Student: The target is CutA, a divalent-cation tolerance protein from Methylococcaceae. The site mixes glutamates with aromatic rings, prolines and exposed backbone. How does a nanobody satisfy charged, nonpolar and hydrogen-bonding groups so close together?

The target sequence: MQECVVLSTSPDPDTARNLARRLVELELAACVNVIPGIESHYRWNGALECESEHLLLIKTHESRLIALEREIRKMVPYETPEFLVLPMKGGSEDYLAWMRQGLGLEVGS

The starting nanobody: QVQLVESGGGLVQAGGSLRLSCAASGRTLSDYAIAWFRQAPGKEREFVAAVKRSGNTFYADSVKGRFTISRDNAKNTVFLQMNSLKPEDTAVYYCAAPSPREALTKVSSRYYWGQGTQVTVSS

The two are predicted to dock like this:
């Protein structure tokens, strides 16, 4: 019963766009926001690194998470792709209903 | 650390085929994602194909449908089968082992790189 936002990243705009389209087509996401121009700062091999990436905010439901992660791992060219699940504490009723319809879930009215 | 060696390059006529090999010394390639890059004279090194540890594959648009990347864990080797070769495929081909956090499709000085093997496609 839990709507959630999944955070993931893409190394380039074509991958981000193709993934976003595919996730909505498969009803694994109701909506995907693609945010270009993020900086990812991390430690690698003893050094601090910075990479430019695209952030994806994936509006989905907990029932979709296994298939969603599988599709992301298939399409994103990272060996360890970002997949962070943020449960939604709430949202407006009509927006949440719209999300469930886009995911092919039964809509209560 | 892993040390990578490419082989299988050579001269081939347009429309022909070659199979490149990427082998590791002292380490198991099954622990790494492996990517192929190429560099033509006067150009930047560019992505060609990659295979994850899971077996998932990625291809540059320019080679999709013509090139196939595969791994043979029994031989500790990753192969790049190149079919329908074109003169624009002429380049030095490199295999690389990116880190888990780096994009397989981007050049990075942080990768473990092979020495390269020359592929020349004549018209």
């Amino acid at each position: 019963m839990q709507e959630c936002v999944v955070l993931s990243t893409s190394p380039d705009p074509d991958t981000a766009r193709n993934l976003a389209r595919r996730l909505v087509e498969l009803e694994l996401a109701a909506c995907v926001n693609v945010i270009p121009g993020i900086e990812s700062h991390y430690r690698w091999n003893g050094a601090l690194e910075c990479e430019s990436e695209h952030l994806l905010l994936i509006k989905t439901h907990e029932s979709r998470l296994i298939a969603l992660e599988r599709e992301i791992r298939k399409m994103v060219p990272y060996e360890t792709p970002e997949f962070l699940v943020l449960p939604m504490k709430g949202g407006s009723e009509d927006y949440l209903a719209w999300m469930r319809q886009g995911l092919g879930l039964e809509v209560g009215s | 650390q892993v040390q990578l060696v490419e082989s299988g390059g050579g001269l081939v006529q347009a429309g022909g085929s070659l199979r490149l090999s990427c082998a590791a010394s002292g380490r198991t390639l099954s622990d790494y994602a492996i990517a192929w890059f190429r560099q033509a004279p006067g150009k930047e090194r560019e992505f060609v194909a990659a295979v994850k540890r899971s077996g998932n594959t990625f291809y540059a648009d320019s080679v999709k449908g013509r090139f196939t990347i595969s791994r043979d864990n029994a031989k500790n080797t990753v192969f790049l089968q190149m079919n329908s070769l074109k003169p624009e495929d002429t380049a030095v081909y490199y295999c690389a082992a990116p880190s888990p956090r780096e994009a397989l499709t981007k050049v990075s000085s942080r990768y473990y790189w092979g020495q390269g093997t020359q592929v020349t496609v004549s018209s």

Tutor: We can examine that candidate by candidate, comparing each with the running best. Every structure and binding verdict here comes from computation rather than experiment. Substitutions are always in the binder, and numbering runs sequentially along each chain, not by an antibody scheme.

Student: Should I expect K52R, R101Y, L104V and T105D to boost binding?

Tutor: No, expect a steep decline. In the starting binder, Lys52 in CDR2 hydrogen-bonds to the backbone of target Arg73, Val76 and Tyr78. In CDR3, Arg101 forms a salt bridge with target Glu53, while Leu104 and Thr105 rest against target Pro77. The variant cannot be placed reliably, so its contacts are unknown.

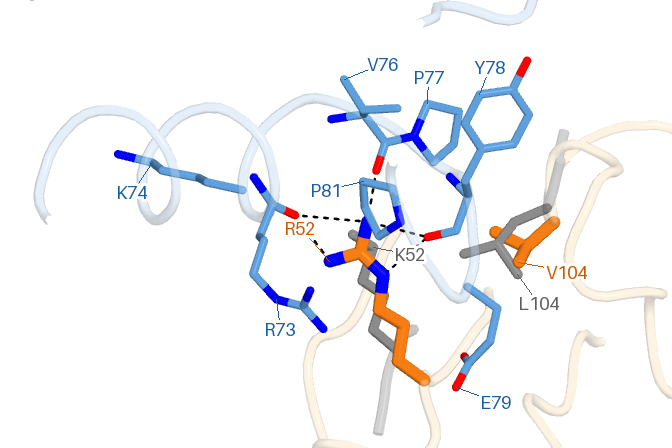
K52R and L104V near target Arg73, Val76, Pro77 and Tyr78, with old side chains gray, new ones orange and target residues blue. Dashes in these pictures mark polar contacts in a single prediction; the description keeps to bonds found in a majority of the models.

Student: Would F58Y, S99R and L104G hurt how this binder sticks?

Tutor: Yes, they're predicted to hurt badly. Binder Phe58 normally covers target Lys74 through Pro77, and Ser99 meets target Trp44. An added hydroxyl, a bulky charge or a looser backbone could each disturb the fit, but no dependable structure distinguishes them.

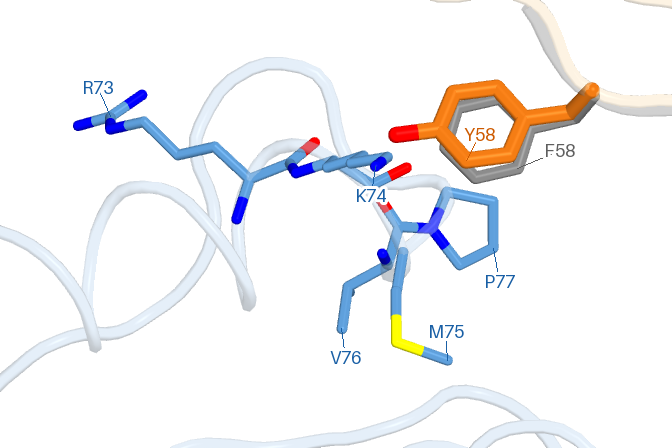
F58Y, overlaid on the earlier design's pose, beside target Arg73 through Pro77.

Student: Could you help me understand how D31S, R53G, N56V and E102K affect recognition?

Tutor: Predicted recognition improves, and this becomes the running best. Binder Glu102 hardly reached the target, whereas Lys102 forms a salt bridge with target Glu51, which binder Arg110 gives up. Reversing a negative charge beside glutamates plausibly helps, though it isn't isolated. Gly53 loses the arginine's salt bridge to target Glu79 but keeps the backbone hydrogen bond, and binder Pro100 gains one to that residue. Val56 drops a hydrogen bond to target Arg73, and position 31 makes no lasting contact.

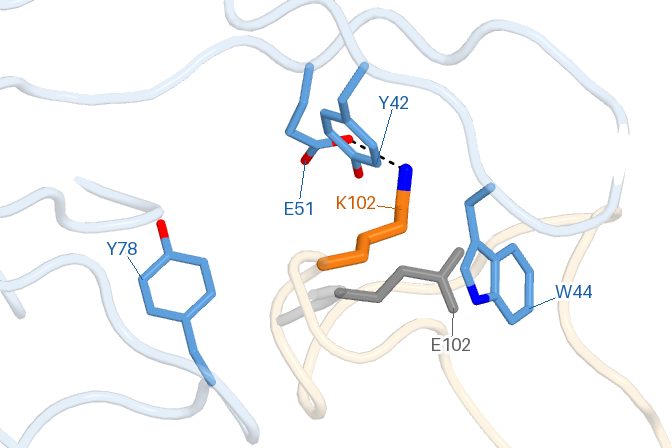
E102K among target Tyr42, Trp44, Glu51 and Tyr78.

Student: Are Y32L, F58H and A103I deleterious to binding?

Tutor: Yes, severely, by prediction. Binder Phe58 lies against target Met75, Val76 and Pro77, Ala103 meets target Pro11, and Tyr32 only grazes target Glu79. Histidine may be too polar or isoleucine too bulky, but no trustworthy bound arrangement emerges to check.

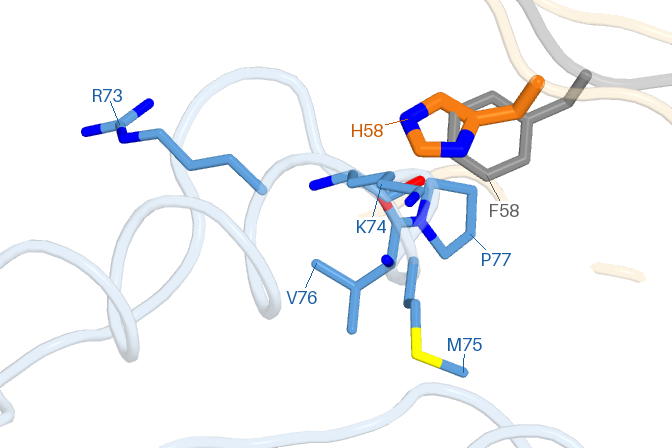
F58H beside target Met75, Val76 and Pro77.

Student: Relative to the running best, is the R110N variant tighter or looser?

Tutor: Neither; predicted affinity is about the same, so Arg110 stays. That arginine forms a salt bridge with target Glu49 and contacts target Ala47 and Leu48. Asn110 keeps only Glu49, through packing and a hydrogen bond, suggesting that a neutral polar partner suffices here.

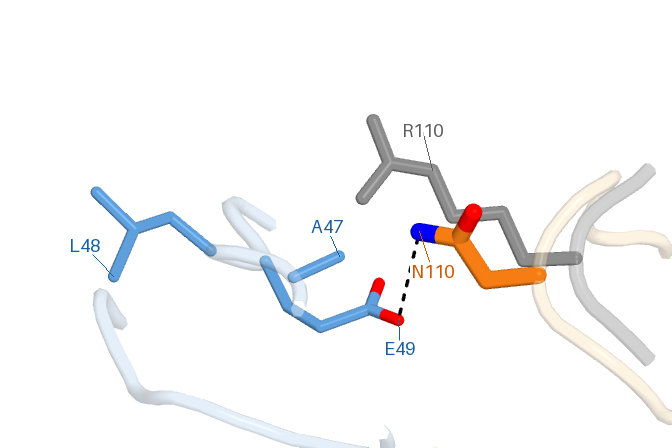
R110N near target Ala47, Leu48 and Glu49.

Student: Predict the consequence of A97V, P100S and K102Y for target engagement.

Tutor: Probably weaker engagement. Ser100 touches target Glu79 but loses proline's packing against target Trp44 and its backbone hydrogen bonds with target Glu79 and Thr80. Tyr102 trades the salt bridge for wider packing and a hydrogen bond to target Glu49. Either loss could matter, while Val97 makes no stable contact.

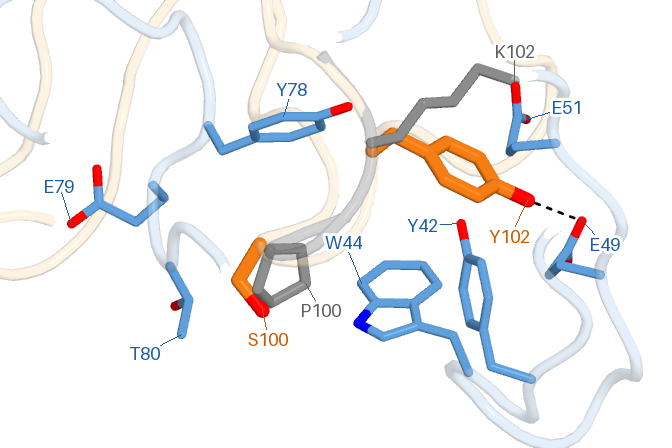
K102Y and P100S with target Trp44, Glu49, Glu51, Glu79 and Thr80.

Student: Should I expect K52N to boost binding?

Tutor: No, expect a decline. Lysine's long side chain brings its ammonium group to the backbone carbonyls of target Arg73, Val76 and Tyr78, where a helix ends. Asparagine, shorter and uncharged, only brushes this region. Binder Gly53 and Pro100 also lose their hydrogen bonds to target Glu79, and new contacts from binder Arg101 don't compensate. This lone substitution suggests that Lys52 is an anchor.

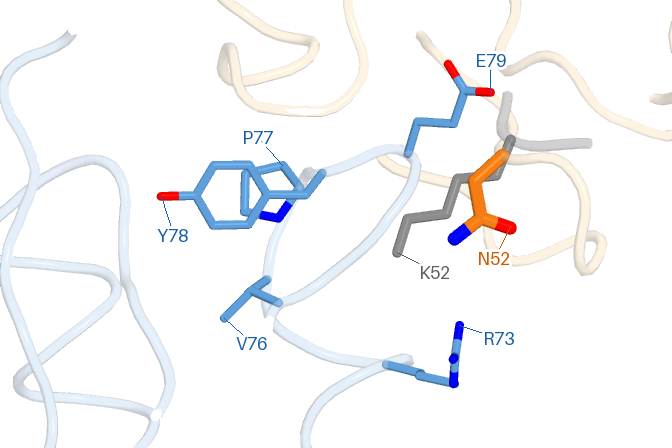
K52N facing target Arg73, Val76, Tyr78 and Glu79.

Student: Would P98L, S99R and L104F hurt how the binder sticks?

Tutor: Yes, they're predicted to hurt. Yet Arg99 adds a hydrogen bond to target Asn45, and Phe104 adds packing against target Tyr78. Position 98 loses a faint touch on target Trp44, and binder Arg101 leaves target Thr80. The contacts don't readily explain the decline.

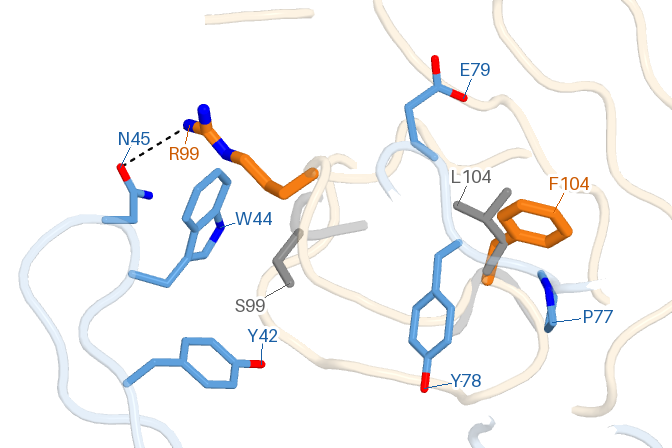
L104F and S99R near target Trp44, Asn45, Pro77 and Tyr78.

Student: I wonder what P100K does to recognition.

Tutor: Modelled recognition looks essentially the same, so Pro100 stays. Lys100 gives up packing on target Trp44 and swaps the backbone bond with target Glu79 for packing, but keeps the backbone bond with target Thr80. Serine lost that one too, hinting that it matters more than the proline ring.

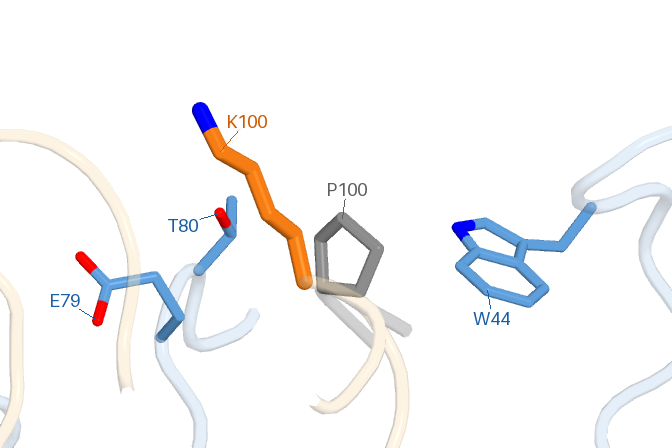
P100K beside target Trp44, Glu79 and Thr80.

Student: Are Y32H, P98Y and T105S deleterious?

Tutor: Yes, they're computed to be deleterious. All three original residues only skim the target, and afterward just Ser105 does, at target Pro77. Binder Pro100 loses its bond with target Glu79, and Arg101 its packing on target Thr80. Both also vanish harmlessly with P100K, so the cause is unclear.

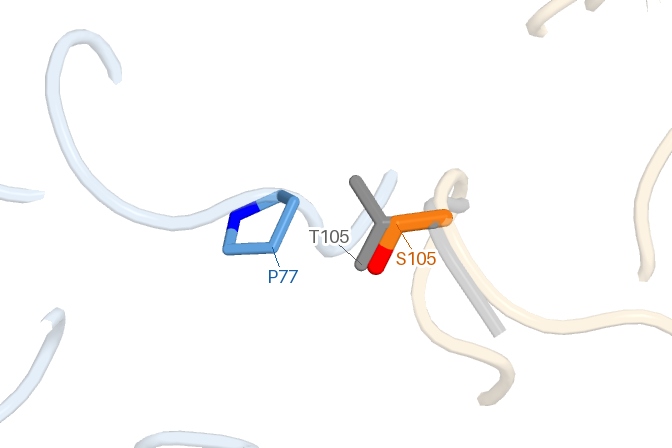
T105S next to target Pro77.

Student: With Y32P, F58P, S99H and R101K, is binding tighter or looser than the running best?

Tutor: Much looser in the prediction, with no credible placement. Binder Arg101 lies against target Tyr42 and Thr80 while pairing with target Glu53. Lysine keeps the charge but lacks the flat guanidinium group. The prolines also remove aromatic rings and may distort the backbone, so blame can't be assigned.

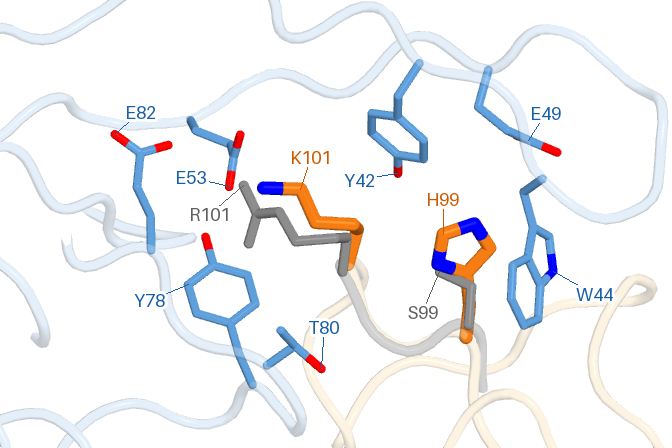
R101K and S99H among target Tyr42, Trp44, Glu53 and Thr80.

Student: Predict what Y32F, F58T, R101W and K106L do to engagement.

Tutor: Probably far weaker engagement. Binder Lys106 hydrogen-bonds to the backbone of target Pro11 and pairs with target Glu51. Removing its charge and Arg101's, along with the Phe58 ring, plausibly undermines both ionic and nonpolar contacts, though the new geometry is uncertain.

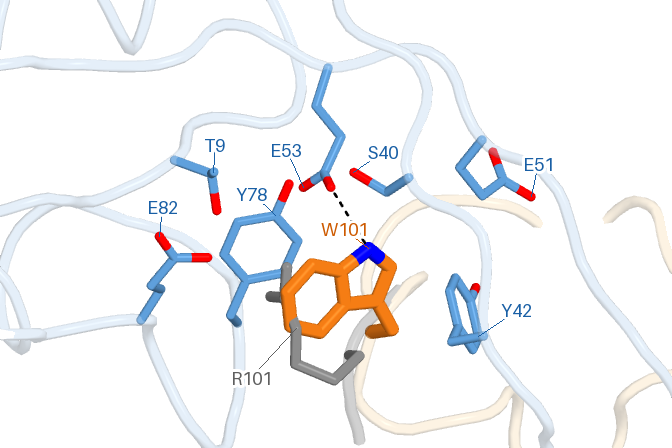
R101W near target Thr9, Tyr42, Glu51 and Glu53.

Student: Should I expect Y32F, S99Q and Y111H to boost binding?

Tutor: Yes, a large boost is predicted, making this the running best. Gln99 keeps serine's packing against target Trp44 and also reaches target Glu49 with a hydrogen bond. Binder Arg101 gains a hydrogen bond to target Thr9, while Arg110 loses packing on target Glu49. Phe32 still only grazes target Glu79, and His111 has no steady contact. Glutamine's longer polar side chain is the likeliest explanation, but no candidate isolates it.

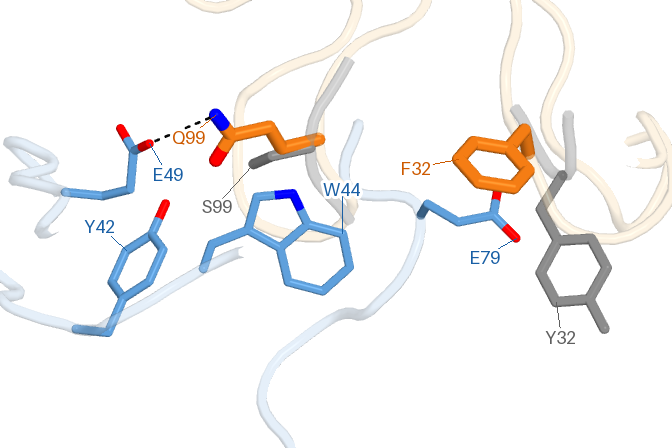
S99Q and Y32F with target Trp44, Glu49 and Glu79.

Student: Would S31G, F58L and R101G hurt how it sticks?

Tutor: Yes, they're predicted to hurt greatly, leaving no convincing complex. Glycine deletes the Arg101 side chain, which now engages target Thr9, Tyr42, Glu53 and Thr80. Leu58 stays nonpolar but lacks a flat ring. Binder Ser31 is peripheral, so the other two are likelier causes.

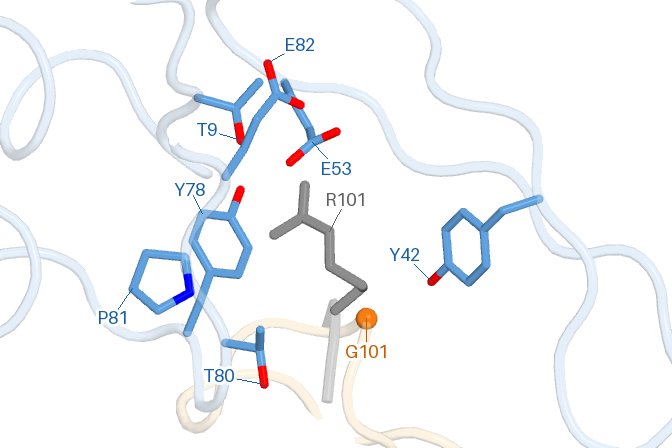
R101G amid target Thr9, Tyr42, Glu53 and Thr80.

Student: Help me understand the effect of Q99L, P100Y and T105Q on recognition.

Tutor: Predicted recognition suffers heavily. Leucine cannot make Gln99's hydrogen bond to target Glu49. Tyr100 might crowd target Trp44, and Gln105 might fit target Pro77 less well than threonine. Without a reliable structure, these remain inferences.

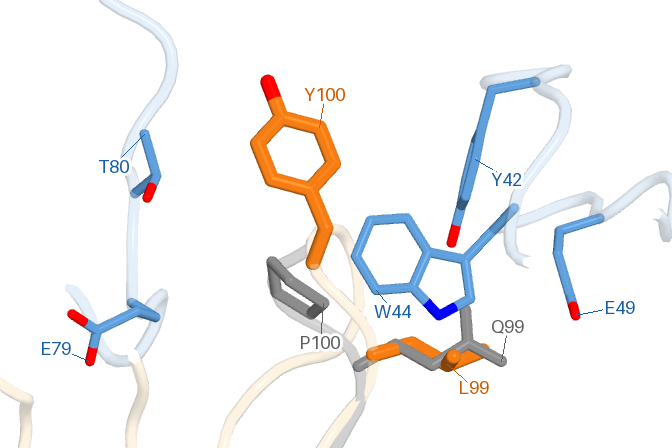
P100Y and Q99L near target Trp44, Glu49, Glu79 and Thr80.

Student: Is L104A deleterious to binding?

Tutor: No, it is predicted to be advantageous, and it joins the running best. Ala104 loses leucine's packing against target Pro77 but keeps the backbone hydrogen bond with it. Binder Ala33, in CDR1, gains a backbone hydrogen bond to target Glu79. Perhaps the smaller side chain lets the loops settle better. That needn't extend to glycine, which is more flexible and appeared in a much poorer candidate.

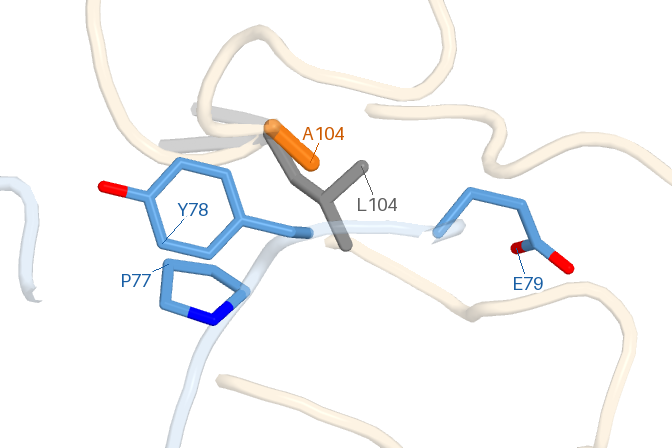
L104A beside target Pro77, Tyr78 and Glu79.

Student: Against the running best, is the variant with K52R, V56P, R101E and R110Y tighter or looser?

Tutor: Far looser, as modelled, with no well-defined binding mode. Glu101 would put a negative charge near target Glu53, and Tyr110 cannot keep the salt bridge to target Glu49. Arg52 may not fit lysine's backbone niche, and Pro56 could upset valine's packing against target Lys74.

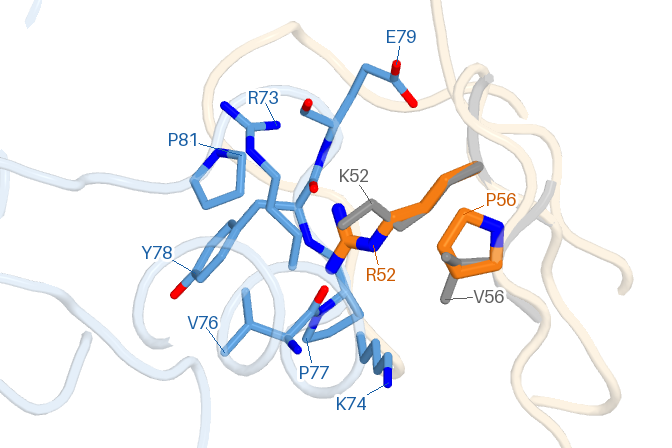
K52R and V56P, overlaid on the earlier design's pose, near target Arg73, Lys74, Val76 and Tyr78.

Student: Predict the consequence of G53K, Q99V, P100N and T105N for engagement.

Tutor: Probably much weaker engagement. Val99 and Asn100 still touch target Trp44, but these positions lose their hydrogen bonds to target Glu49, Glu79 and Thr80. Binder Ala33 and Arg101 lose hydrogen bonds too. Asn105 stays against target Pro77, Lys53 adds packing on target Glu79, and new contacts form elsewhere, apparently without replacing that network.

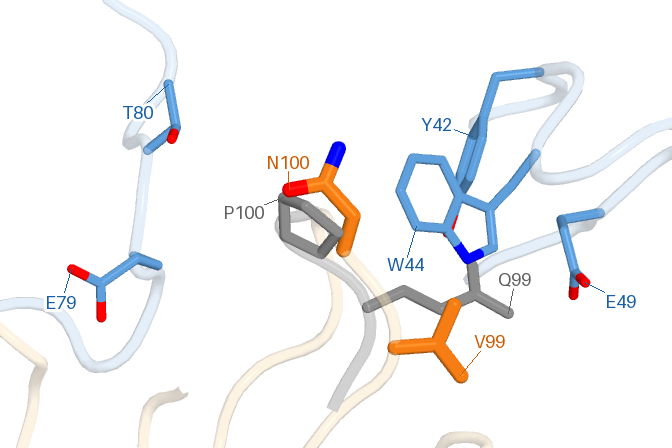
P100N and Q99V with target Trp44, Glu49, Glu79 and Thr80.

Student: Should I expect S31R, G53I, F58H and K102Q to boost binding?

Tutor: No, expect a large decline. Binder Lys102 forms salt bridges with target Glu49 and Glu51 and hydrogen-bonds to the backbone of target Cys50. Neutral Gln102 retains only Glu51, through packing and a hydrogen bond. His58 preserves phenylalanine's packing, Ile53 adds packing on target Glu79, and Arg31 finds no steady partner. The missing charge is a plausible cause, alongside hydrogen bonds lost by binder Ala33 and Arg101.

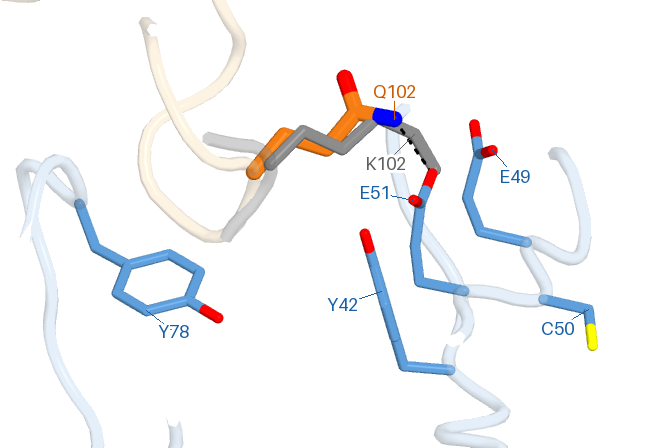
K102Q near target Glu49, Cys50 and Glu51.

Student: Which design is best overall?

Tutor: The one carrying D31S, Y32F, R53G, N56V, S99Q, E102K, L104A and Y111H. It is predicted to bind far better than the start, with a confidently modelled interface.

Its sequence: QVQLVESGGGLVQAGGSLRLSCAASGRTLSSFAIAWFRQAPGKEREFVAAVKGSGVTFYADSVKGRFTISRDNAKNTVFLQMNSLKPEDTAVYYCAAPQPRKAATKVSSRHYWGQGTQVTVSS

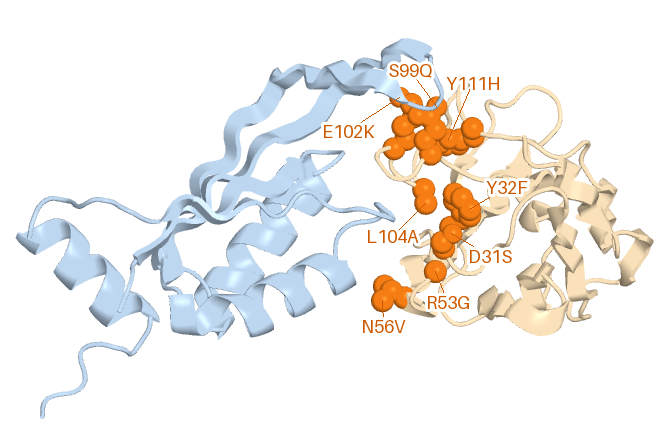
The final complex, with the target pale blue, the binder pale orange and side chains that differ from the start as orange spheres.

Student: So what does this target want from a binder?

Tutor: The predictions favor hydrogen bonds to the target's exposed backbone between Arg73 and Thr80. Binder Lys52 supplies them with a long, charged side chain, and binder positions 100 and 104 use their own backbone. Position 100 accepts proline or lysine, while 104 prefers alanine to leucine.

Facing the target's acidic strand of Glu49, Glu51 and Glu53, they favor positive or hydrogen-bonding side chains: binder Gln99, Arg101, Lys102 and Lys106, though that evidence comes from combined substitutions. The charge at binder position 110 looks dispensable. Binder Phe58 covers the nonpolar stretch from target Met75 to Pro77.

They argue against shortening Lys52, removing the charges at 101 and 102, or trading backbone hydrogen bonds for extra bulk. Every candidate that replaces Phe58 or Arg101 is predicted to fare far worse, always alongside other substitutions, so keeping both is the cautious choice.